The target is the glycine cleavage system H protein.

Target sequence: MSRYFTEDHEWVDVDGDIGTVGISEYAQSQLGDIVFVDVPEDGKALSKGDEAAVVESVKAASDVYSPVSGNVLEGNSQLADDPSLVNSDAEGEGWFFKITLSDPSELETLMDETAYEAFVAKL

Starting binder sequence: SRFVAILMRMKERGELIYIIRDPELKKEVLKGLRKEMRFLRRIKRALKEIKRIFPGDEEIHREADEGEEEVDEEKRKVKILLYILANN

Computed backbone of the complex, before any changes:
Amino acid sequence: MSRYFTEDHEWVDVDGDIGTVGISEYAQSQLGDIVFVDVPEDGKALSKGDEAAVVESVKAASDVYSPVSGNVLEGNSQLADDPSLVNSDAEGEGWFFKITLSDPSELETLMDETAYEAFVAKL
Amino acid sequence: SRFVAILMRMKERGELIYIIRDPELKKEVLKGLRKEMRFLRRIKRALKEIKRIFPGDEEIHREADEGEEEVDEEKRKVKILLYILANN
């Protein structure tokens, strides 16, 4: 399992041809208390960079862009009833959706964990 | 919406406790508020697209901007209600 990050603070964990997507600890810390999450429907086709999900906090709103192209396997249904799970476990149980990758070469454009930590350190 | 207005009035009067203490009602109210958020987001997206279609129409732009402000005000109310009810 390998984890990659975007400059917009999305992460994707890749296991075979399946990716799990969420937002980073940094992103949730910048948003504050999250009160609303909308995840993509099963089967939705996404291209890298598409608006895939929505996260709203008391103070801000943000789109979650898909870091990879593919078809959505499932959204995390827990987030509709408990959006604060993104605050408490952003890089674990607070994942947004799972996707079957259609173009694994897109991962070459993303940051690995070390590069992402360096990126965040400059913010 | 009238749904959001009623809930905001209940908040101002300290009456949200009646929803908080009724788990089934709280679940339905939370579902309604989430539906309001999705609807408000669709309206704002549509207003932005209308402005793009009519780039030189200052009257349409002014009315769309006012509409977006109204949507943002309603979203703030919905977010406050979601916060209170989800944390209780």

All structures here are predicted, and every binding outcome is computed from them rather than measured.

The first candidate has methionine in place of Leu82, a residue on binder helix 4 that only grazes the target's Val35 and Phe36. The binder bearing this change is predicted to underperform the starting design, which remains the current lead. No reliable bound arrangement emerges for it, so the methionine's contacts are unknown. Leucine's branched shape may suit this spot better than a longer, more flexible chain.

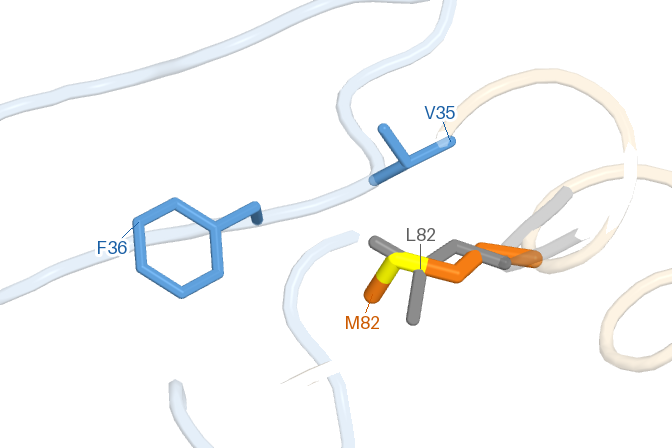
Methionine in place of binder Leu82, with the old side chain in gray, the new one in orange and target Val35 and Phe36 in blue. These views use one predicted model apiece and draw its polar contacts as dashes; the text counts only contacts that most of the models share.

Here isoleucine in place of Arg34, on binder helix 3, is examined. The arginine rests against target Phe36 and Ala80, hydrogen bonds to the Ala80 backbone and forms a salt bridge with target Asp81. Predicted binding is greatly diminished by the change. The binder cannot be placed on the target with confidence, plausibly because isoleucine has neither the charge nor the hydrogen bond donors that those polar contacts need.

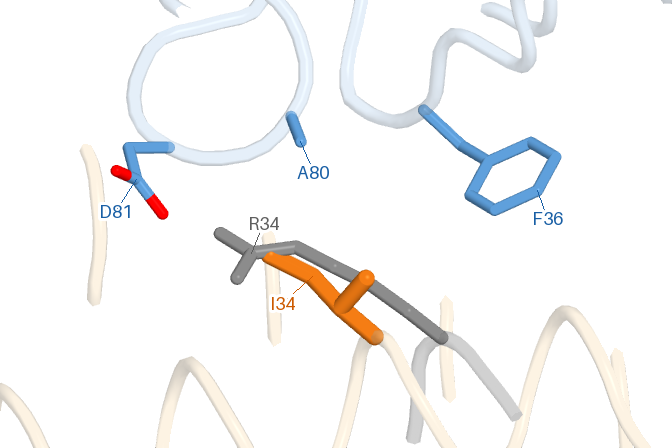
Isoleucine in place of binder Arg34, shown with target Phe36, Ala80 and Asp81.

Valine in place of binder Leu82 returns to the light contact with target Val35 and Phe36. On this change, modelled binding suffers. The complex is too uncertain to read contacts from. Valine is shorter than leucine and less comfortable in a helix, and since methionine also falls short, hydrophobic character alone seems insufficient here.

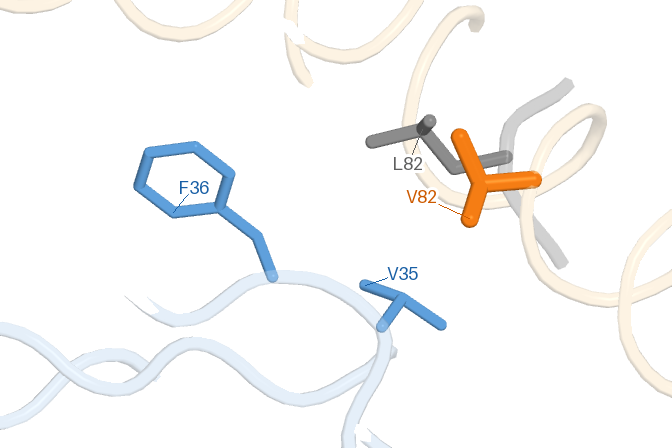
Valine in place of binder Leu82, shown with target Val35 and Phe36.

The next candidate combines phenylalanine in place of Arg41 with tyrosine in place of Leu82. Arg41, on binder helix 3, lies against target Val54 and forms salt bridges with target Glu56 and Asp63, while Leu82 brushes target Val35 and Phe36. In terms of predicted binding, the pair is a step backward from the current lead. No dependable pose results, and the loss cannot be assigned to either aromatic ring from this candidate alone.

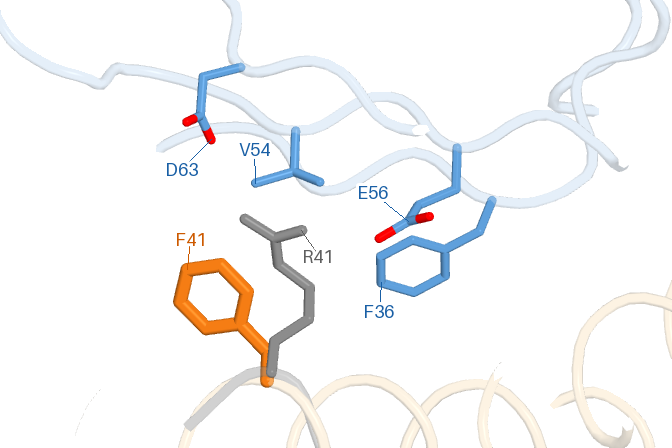
Phenylalanine in place of binder Arg41, laid onto the earlier design's pose, with target Phe36, Val54, Glu56 and Asp63.

Another pairing puts lysine in place of Arg38 and glutamine in place of Arg76. Arg38, on binder helix 3, touches target Phe36 and Asp38 and forms a salt bridge with the latter. Arg76, on helix 4, has no lasting contact with the target. What the pair does, basically, is boost predicted binding, and both changes pass into the current lead. Lys38 keeps the salt bridge and the Phe36 contact, and Gln76 adds a hydrogen bond to the backbone of target Val58. Either change, or both, could account for the gain.

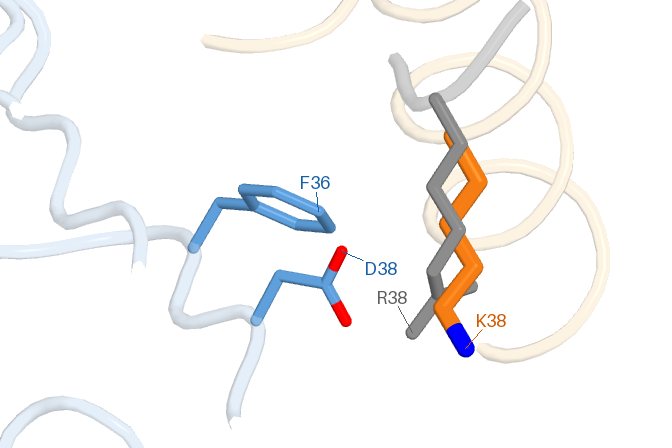
Lysine in place of binder Arg38, shown with target Phe36 and Asp38.

Alanine in place of Arg34 comes together with methionine in place of Lys75. In the current lead, binder Arg34 holds target Ala80 and Asp81, and Lys75, on binder helix 4, forms a salt bridge with target Glu56. The combination sharply weakens computed binding. It leaves the binder with no well-defined position on the target. Both changes remove a positive charge, but the earlier isoleucine result makes the loss of Arg34 the likelier cause.

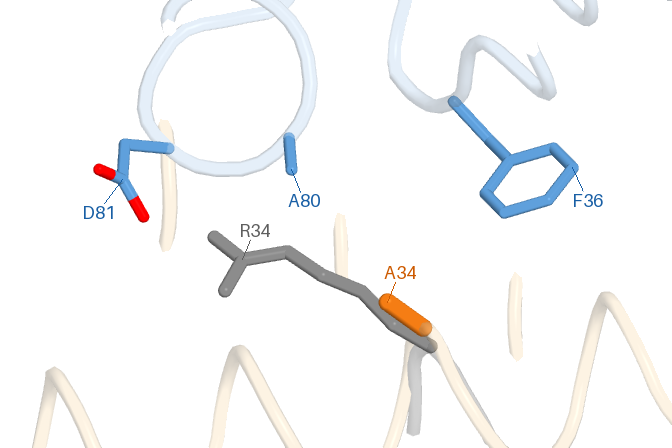
Alanine in place of binder Arg34, shown with target Phe36, Ala80 and Asp81.

The following candidate has phenylalanine in place of Met37 and tyrosine in place of Lys75. Met37, on binder helix 3, lies against target Phe36 and Glu56, and binder Lys75 pairs with that same glutamate. The binder bearing these changes is predicted to fall far short of the current lead. Its contacts cannot be established. Rigid rings may crowd the area around target Glu56, though their separate effects are unknown.

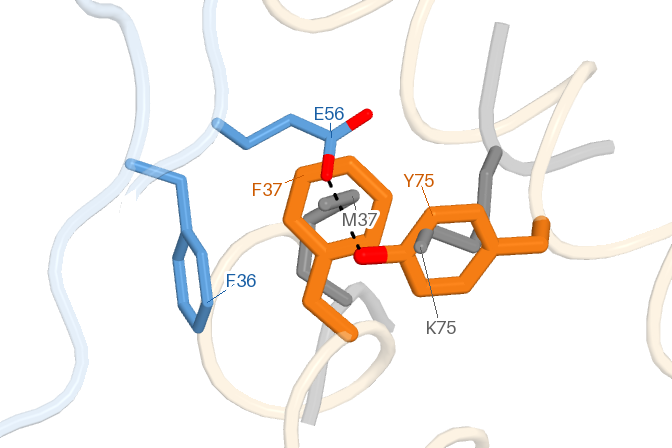
Phenylalanine in place of binder Met37 and tyrosine in place of binder Lys75, shown with target Phe36 and Glu56.

Arginine in place of Lys79, on binder helix 4, is examined next. The lysine lies along target Val35, Glu56, Ser57 and Val58, with a salt bridge to Glu56 and a hydrogen bond to the Ser57 backbone. Modelled binding is diminished by the change. Arginine keeps the salt bridge and the Val58 contact but gives up the rest, and binder Gln76 loses its hydrogen bond to target Val58. The site appears to need lysine's slim shape as well as its charge.

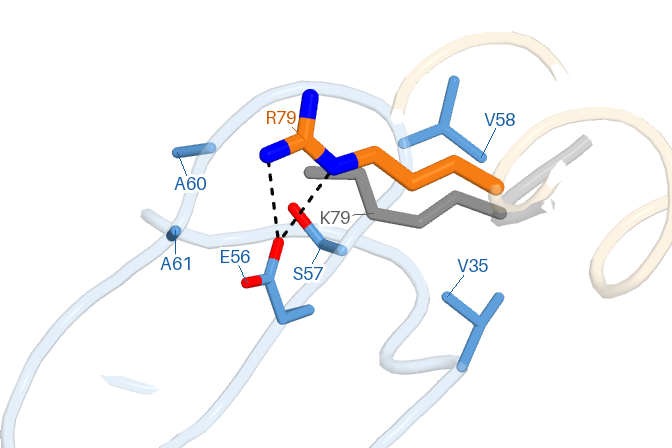
Arginine in place of binder Lys79, shown with target Val35, Glu56, Ser57, Val58, Ala60 and Ala61.

Methionine in place of Arg34 is paired with glutamate in place of Ile80. Binder Arg34 engages target Ala80 and Asp81, whereas Ile80, on binder helix 4, only skims target Val58. With this pair, predicted binding suffers badly. No trustworthy complex emerges. The glutamate may contribute, but the result fits the other replacements of Arg34 and suggests that even a long side chain cannot stand in for its polar tip.

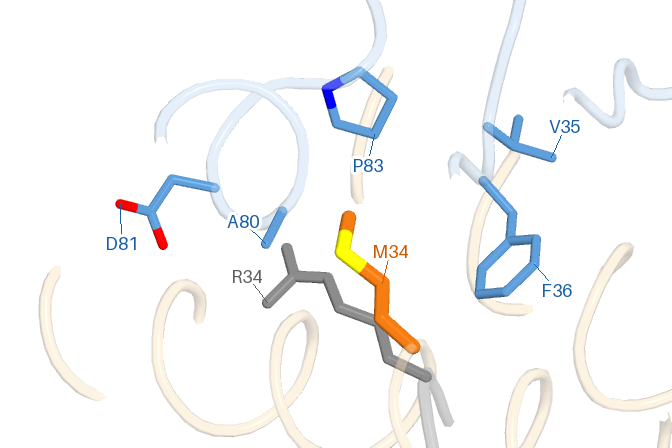
Methionine in place of binder Arg34, shown with target Val35, Phe36, Ala80, Asp81 and Pro83.

Leucine in place of Tyr83 alters a residue on binder helix 4 that covers target Asp33, Val35 and Val58. In terms of computed binding, it is neither a gain nor a loss, and the current lead keeps tyrosine. Leucine covers the same residues, and elsewhere binder Arg45 picks up a salt bridge with target Glu51. Position 83 seems to supply mainly hydrophobic packing, for which the ring and hydroxyl are dispensable.

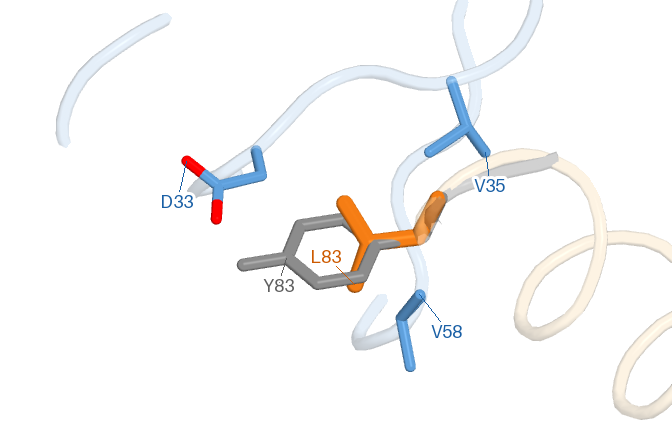
Leucine in place of binder Tyr83, shown with target Asp33, Val35 and Val58.

The next change is leucine in place of binder Arg41. In the current lead this arginine leans on target Phe36 and Val54, without the salt bridges it has in the starting design. What leucine does is boost modelled binding, and this candidate becomes the current lead. It touches the same target residues. Both are hydrophobic, so a compact nonpolar side chain probably covers them without the cost of holding an unpaired charge nearby.

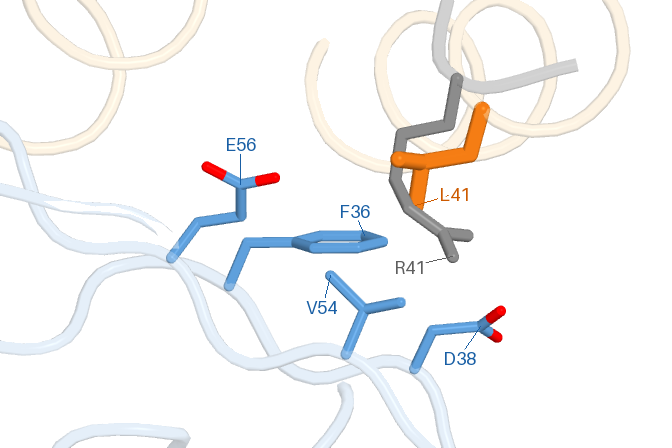
Leucine in place of binder Arg41, shown with target Phe36, Asp38, Val54 and Glu56.

Glutamate in place of binder Lys79 reverses the charge of the residue that contacts target Val35, Glu56, Ser57 and Val58. The change severely weakens predicted binding. The binder finds no convincing seat on the target. A carboxylate would be expected to repel Glu56, and it cannot donate a hydrogen bond to the Ser57 backbone.

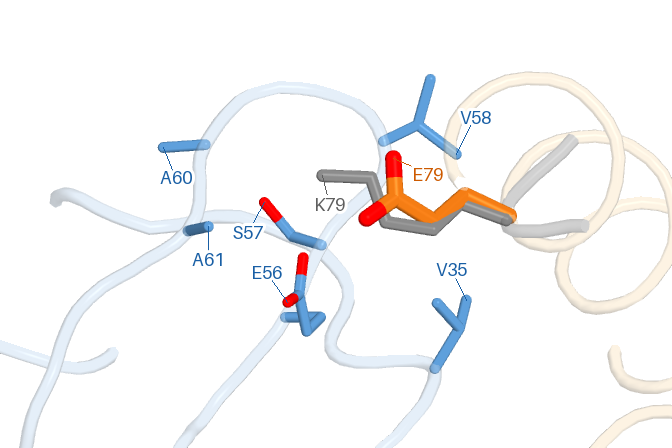
Glutamate in place of binder Lys79, shown with target Val35, Glu56, Ser57, Val58, Ala60 and Ala61.

Leucine in place of binder Lys38 replaces a salt bridge partner of target Asp38. The binder bearing it is predicted to perform much like the current lead, so lysine stays. Leucine settles against target Phe36 and Asp38. Meanwhile binder Arg34 trades its polar bonds with target Ala80 and Asp81 for a hydrogen bond to the backbone of target Val37. The new contacts may roughly offset those lost.

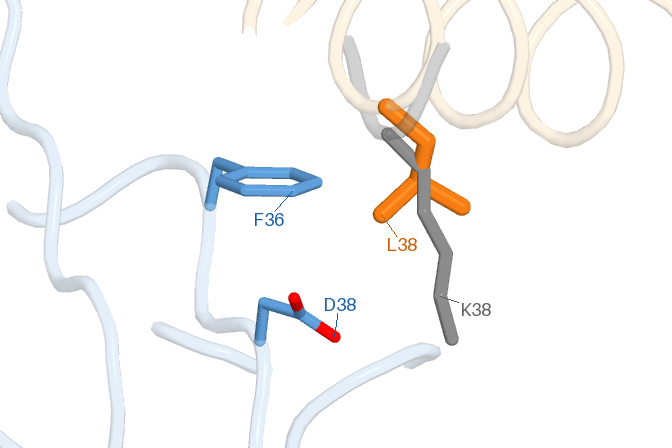
Leucine in place of binder Lys38, shown with target Phe36 and Asp38.

Here tyrosine in place of binder Met37 is examined, at a point where the methionine rests on target Phe36. Computed binding is greatly diminished by it. Tyrosine keeps that contact and also touches and hydrogen bonds to target Glu56. However, binder Lys79 no longer packs against target Val35 and Glu56, and binder Gln76 loses its bond to target Val58. The bulky ring seems to make its own contacts at the expense of more valuable ones on helix 4.

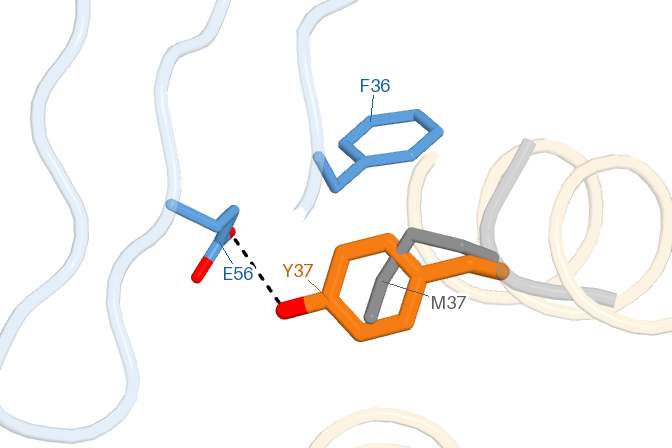
Tyrosine in place of binder Met37, shown with target Phe36 and Glu56.

Leucine in place of binder Gln76 exchanges the side chain that hydrogen bonds to the backbone of target Val58. On this change, predicted binding is essentially unaffected, and glutamine is retained. Leucine makes only glancing contact with Val58. The hydrogen bond therefore appears to matter little, which cautions against crediting it for the earlier gain from Lys38 and Gln76 together.

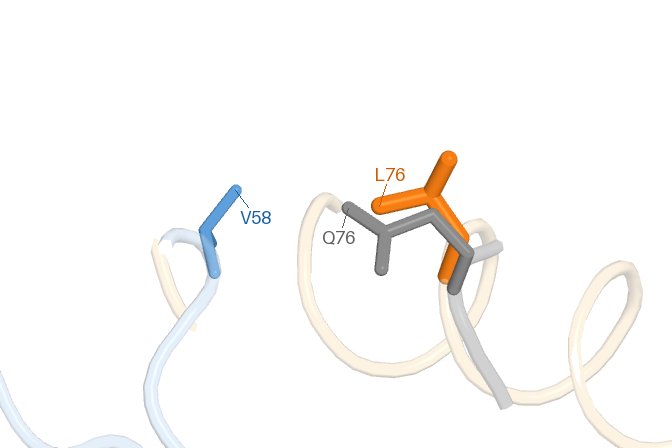
Leucine in place of binder Gln76, shown with target Val58.

Methionine in place of binder Lys75, which pairs with target Glu56, now comes alone. In terms of modelled binding, it is about level with the current lead and is not carried forward. Methionine scarcely reaches Glu56, so this salt bridge looks dispensable, perhaps because binder Lys79 also pairs with that glutamate. This further suggests that alanine at position 34 drives the loss in the earlier combination.

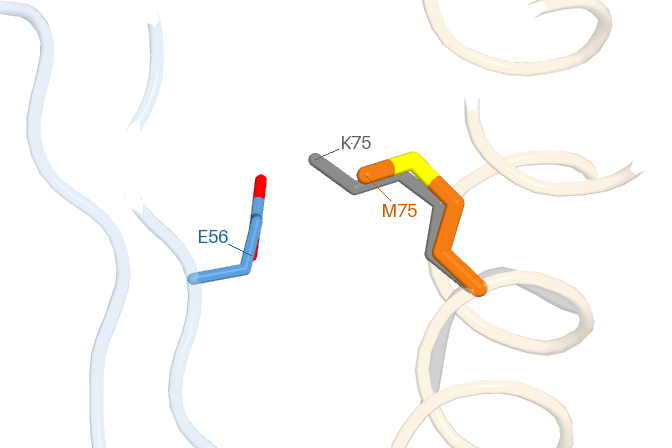
Methionine in place of binder Lys75, shown with target Glu56.

Tyrosine in place of binder Leu82 also comes alone, with the leucine now sitting against target Val35. What tyrosine does, basically, is reduce predicted binding by a wide margin. It keeps the Val35 contact and adds a hydrogen bond to the backbone of target Ala80, but binder Lys79 loses its packing against target Ser57. The larger ring may disturb the fit nearby, although these modest contact differences do not fully explain so large a drop.

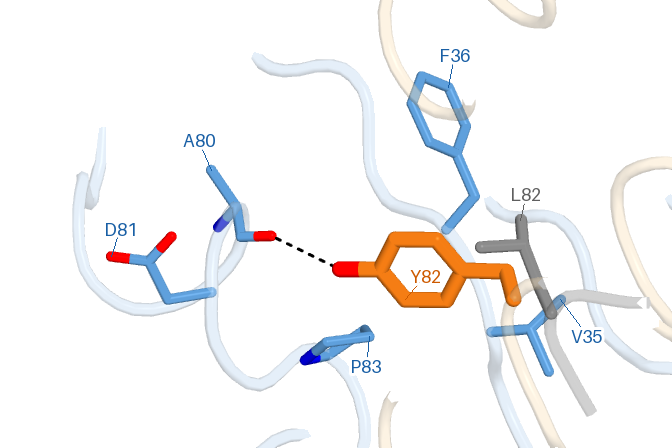
Tyrosine in place of binder Leu82, shown with target Val35, Phe36, Ala80, Asp81 and Pro83.

Histidine in place of binder Lys75 revisits the salt bridge with target Glu56. The change strongly weakens computed binding. Histidine hydrogen bonds to Glu56, while binder Arg34 lets go of target Ala80 and Asp81 and touches target Pro83 instead. Because methionine is tolerated here, loss of charge is an unlikely explanation. The short, rigid ring may shift the binder enough to unseat Arg34.

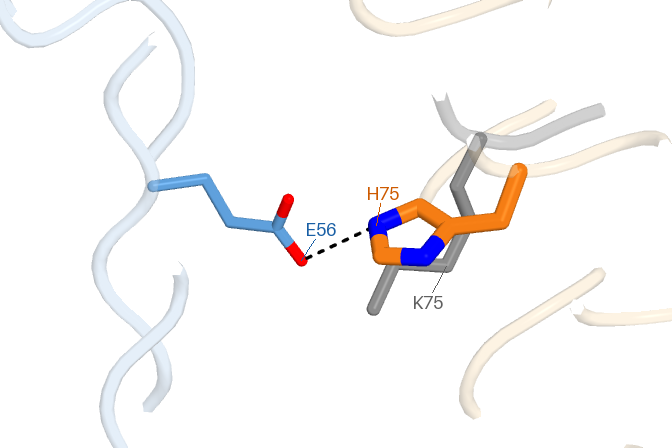
Histidine in place of binder Lys75, shown with target Glu56.

Leucine in place of Ala86 enlarges a residue on binder helix 4 that has no consistent contact with the target. The binder bearing it is predicted to outperform the current lead and takes its place. Leucine reaches target Val35 and Pro83, probably extending the hydrophobic interface across a gap that alanine is too small to span.

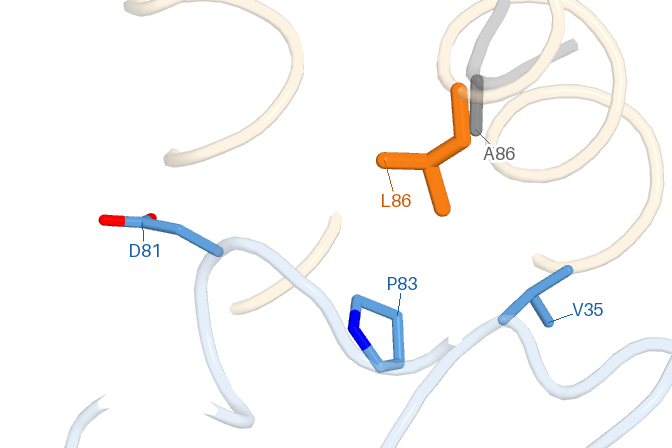
Leucine in place of binder Ala86, shown with target Val35, Asp81 and Pro83.

This candidate is the best overall. It has lysine in place of Arg38, leucine in place of Arg41, glutamine in place of Arg76 and leucine in place of Ala86. Its predicted binding is far better than that of the starting design, and its interface is modelled with confidence.

Final binder sequence: SRFVAILMRMKERGELIYIIRDPELKKEVLKGLRKEMKFLLRIKRALKEIKRIFPGDEEIHREADEGEEEVDEEKQKVKILLYILLNN

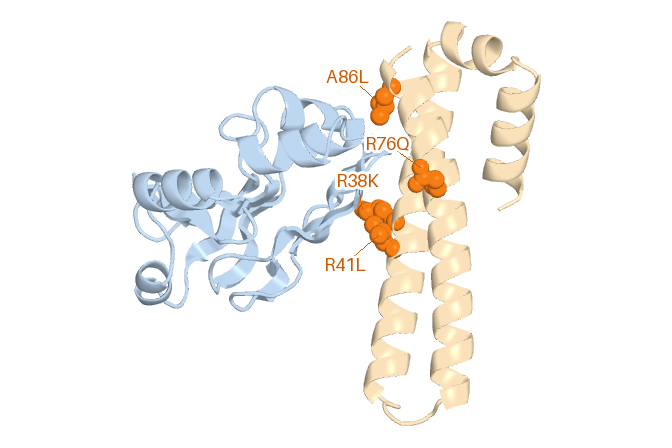
The whole final complex, with the target in pale blue, the binder in pale orange and the side chains that differ from the start as orange spheres.

Against this target, the predictions favor a binder with precisely placed positive charges around a hydrophobic contact area. Binder Arg34 ties helix 3 to target Ala80 and Asp81, and binder Lys79 ties helix 4 to target Glu56 and the Ser57 backbone. Every candidate that replaces either has lower predicted binding, even with arginine at position 79.

Over target Val35, Phe36, Val54 and Pro83, the predictions favor medium-sized nonpolar side chains: methionine at binder position 37 and leucine at 41, 82 and 86. Position 82 is particular, with leucine preferred over methionine, valine and tyrosine. Other binder positions allow more freedom, at least one change at a time. Leucine does about as well as Lys38, Gln76 or Tyr83, and methionine about as well as Lys75.

The predictions disfavor a nonpolar residue at binder position 34, a negative charge at 79 and aromatic rings at 37, 75 or 82. A new hydrogen bond from such a ring does not appear to make up for disturbing Arg34 or Lys79.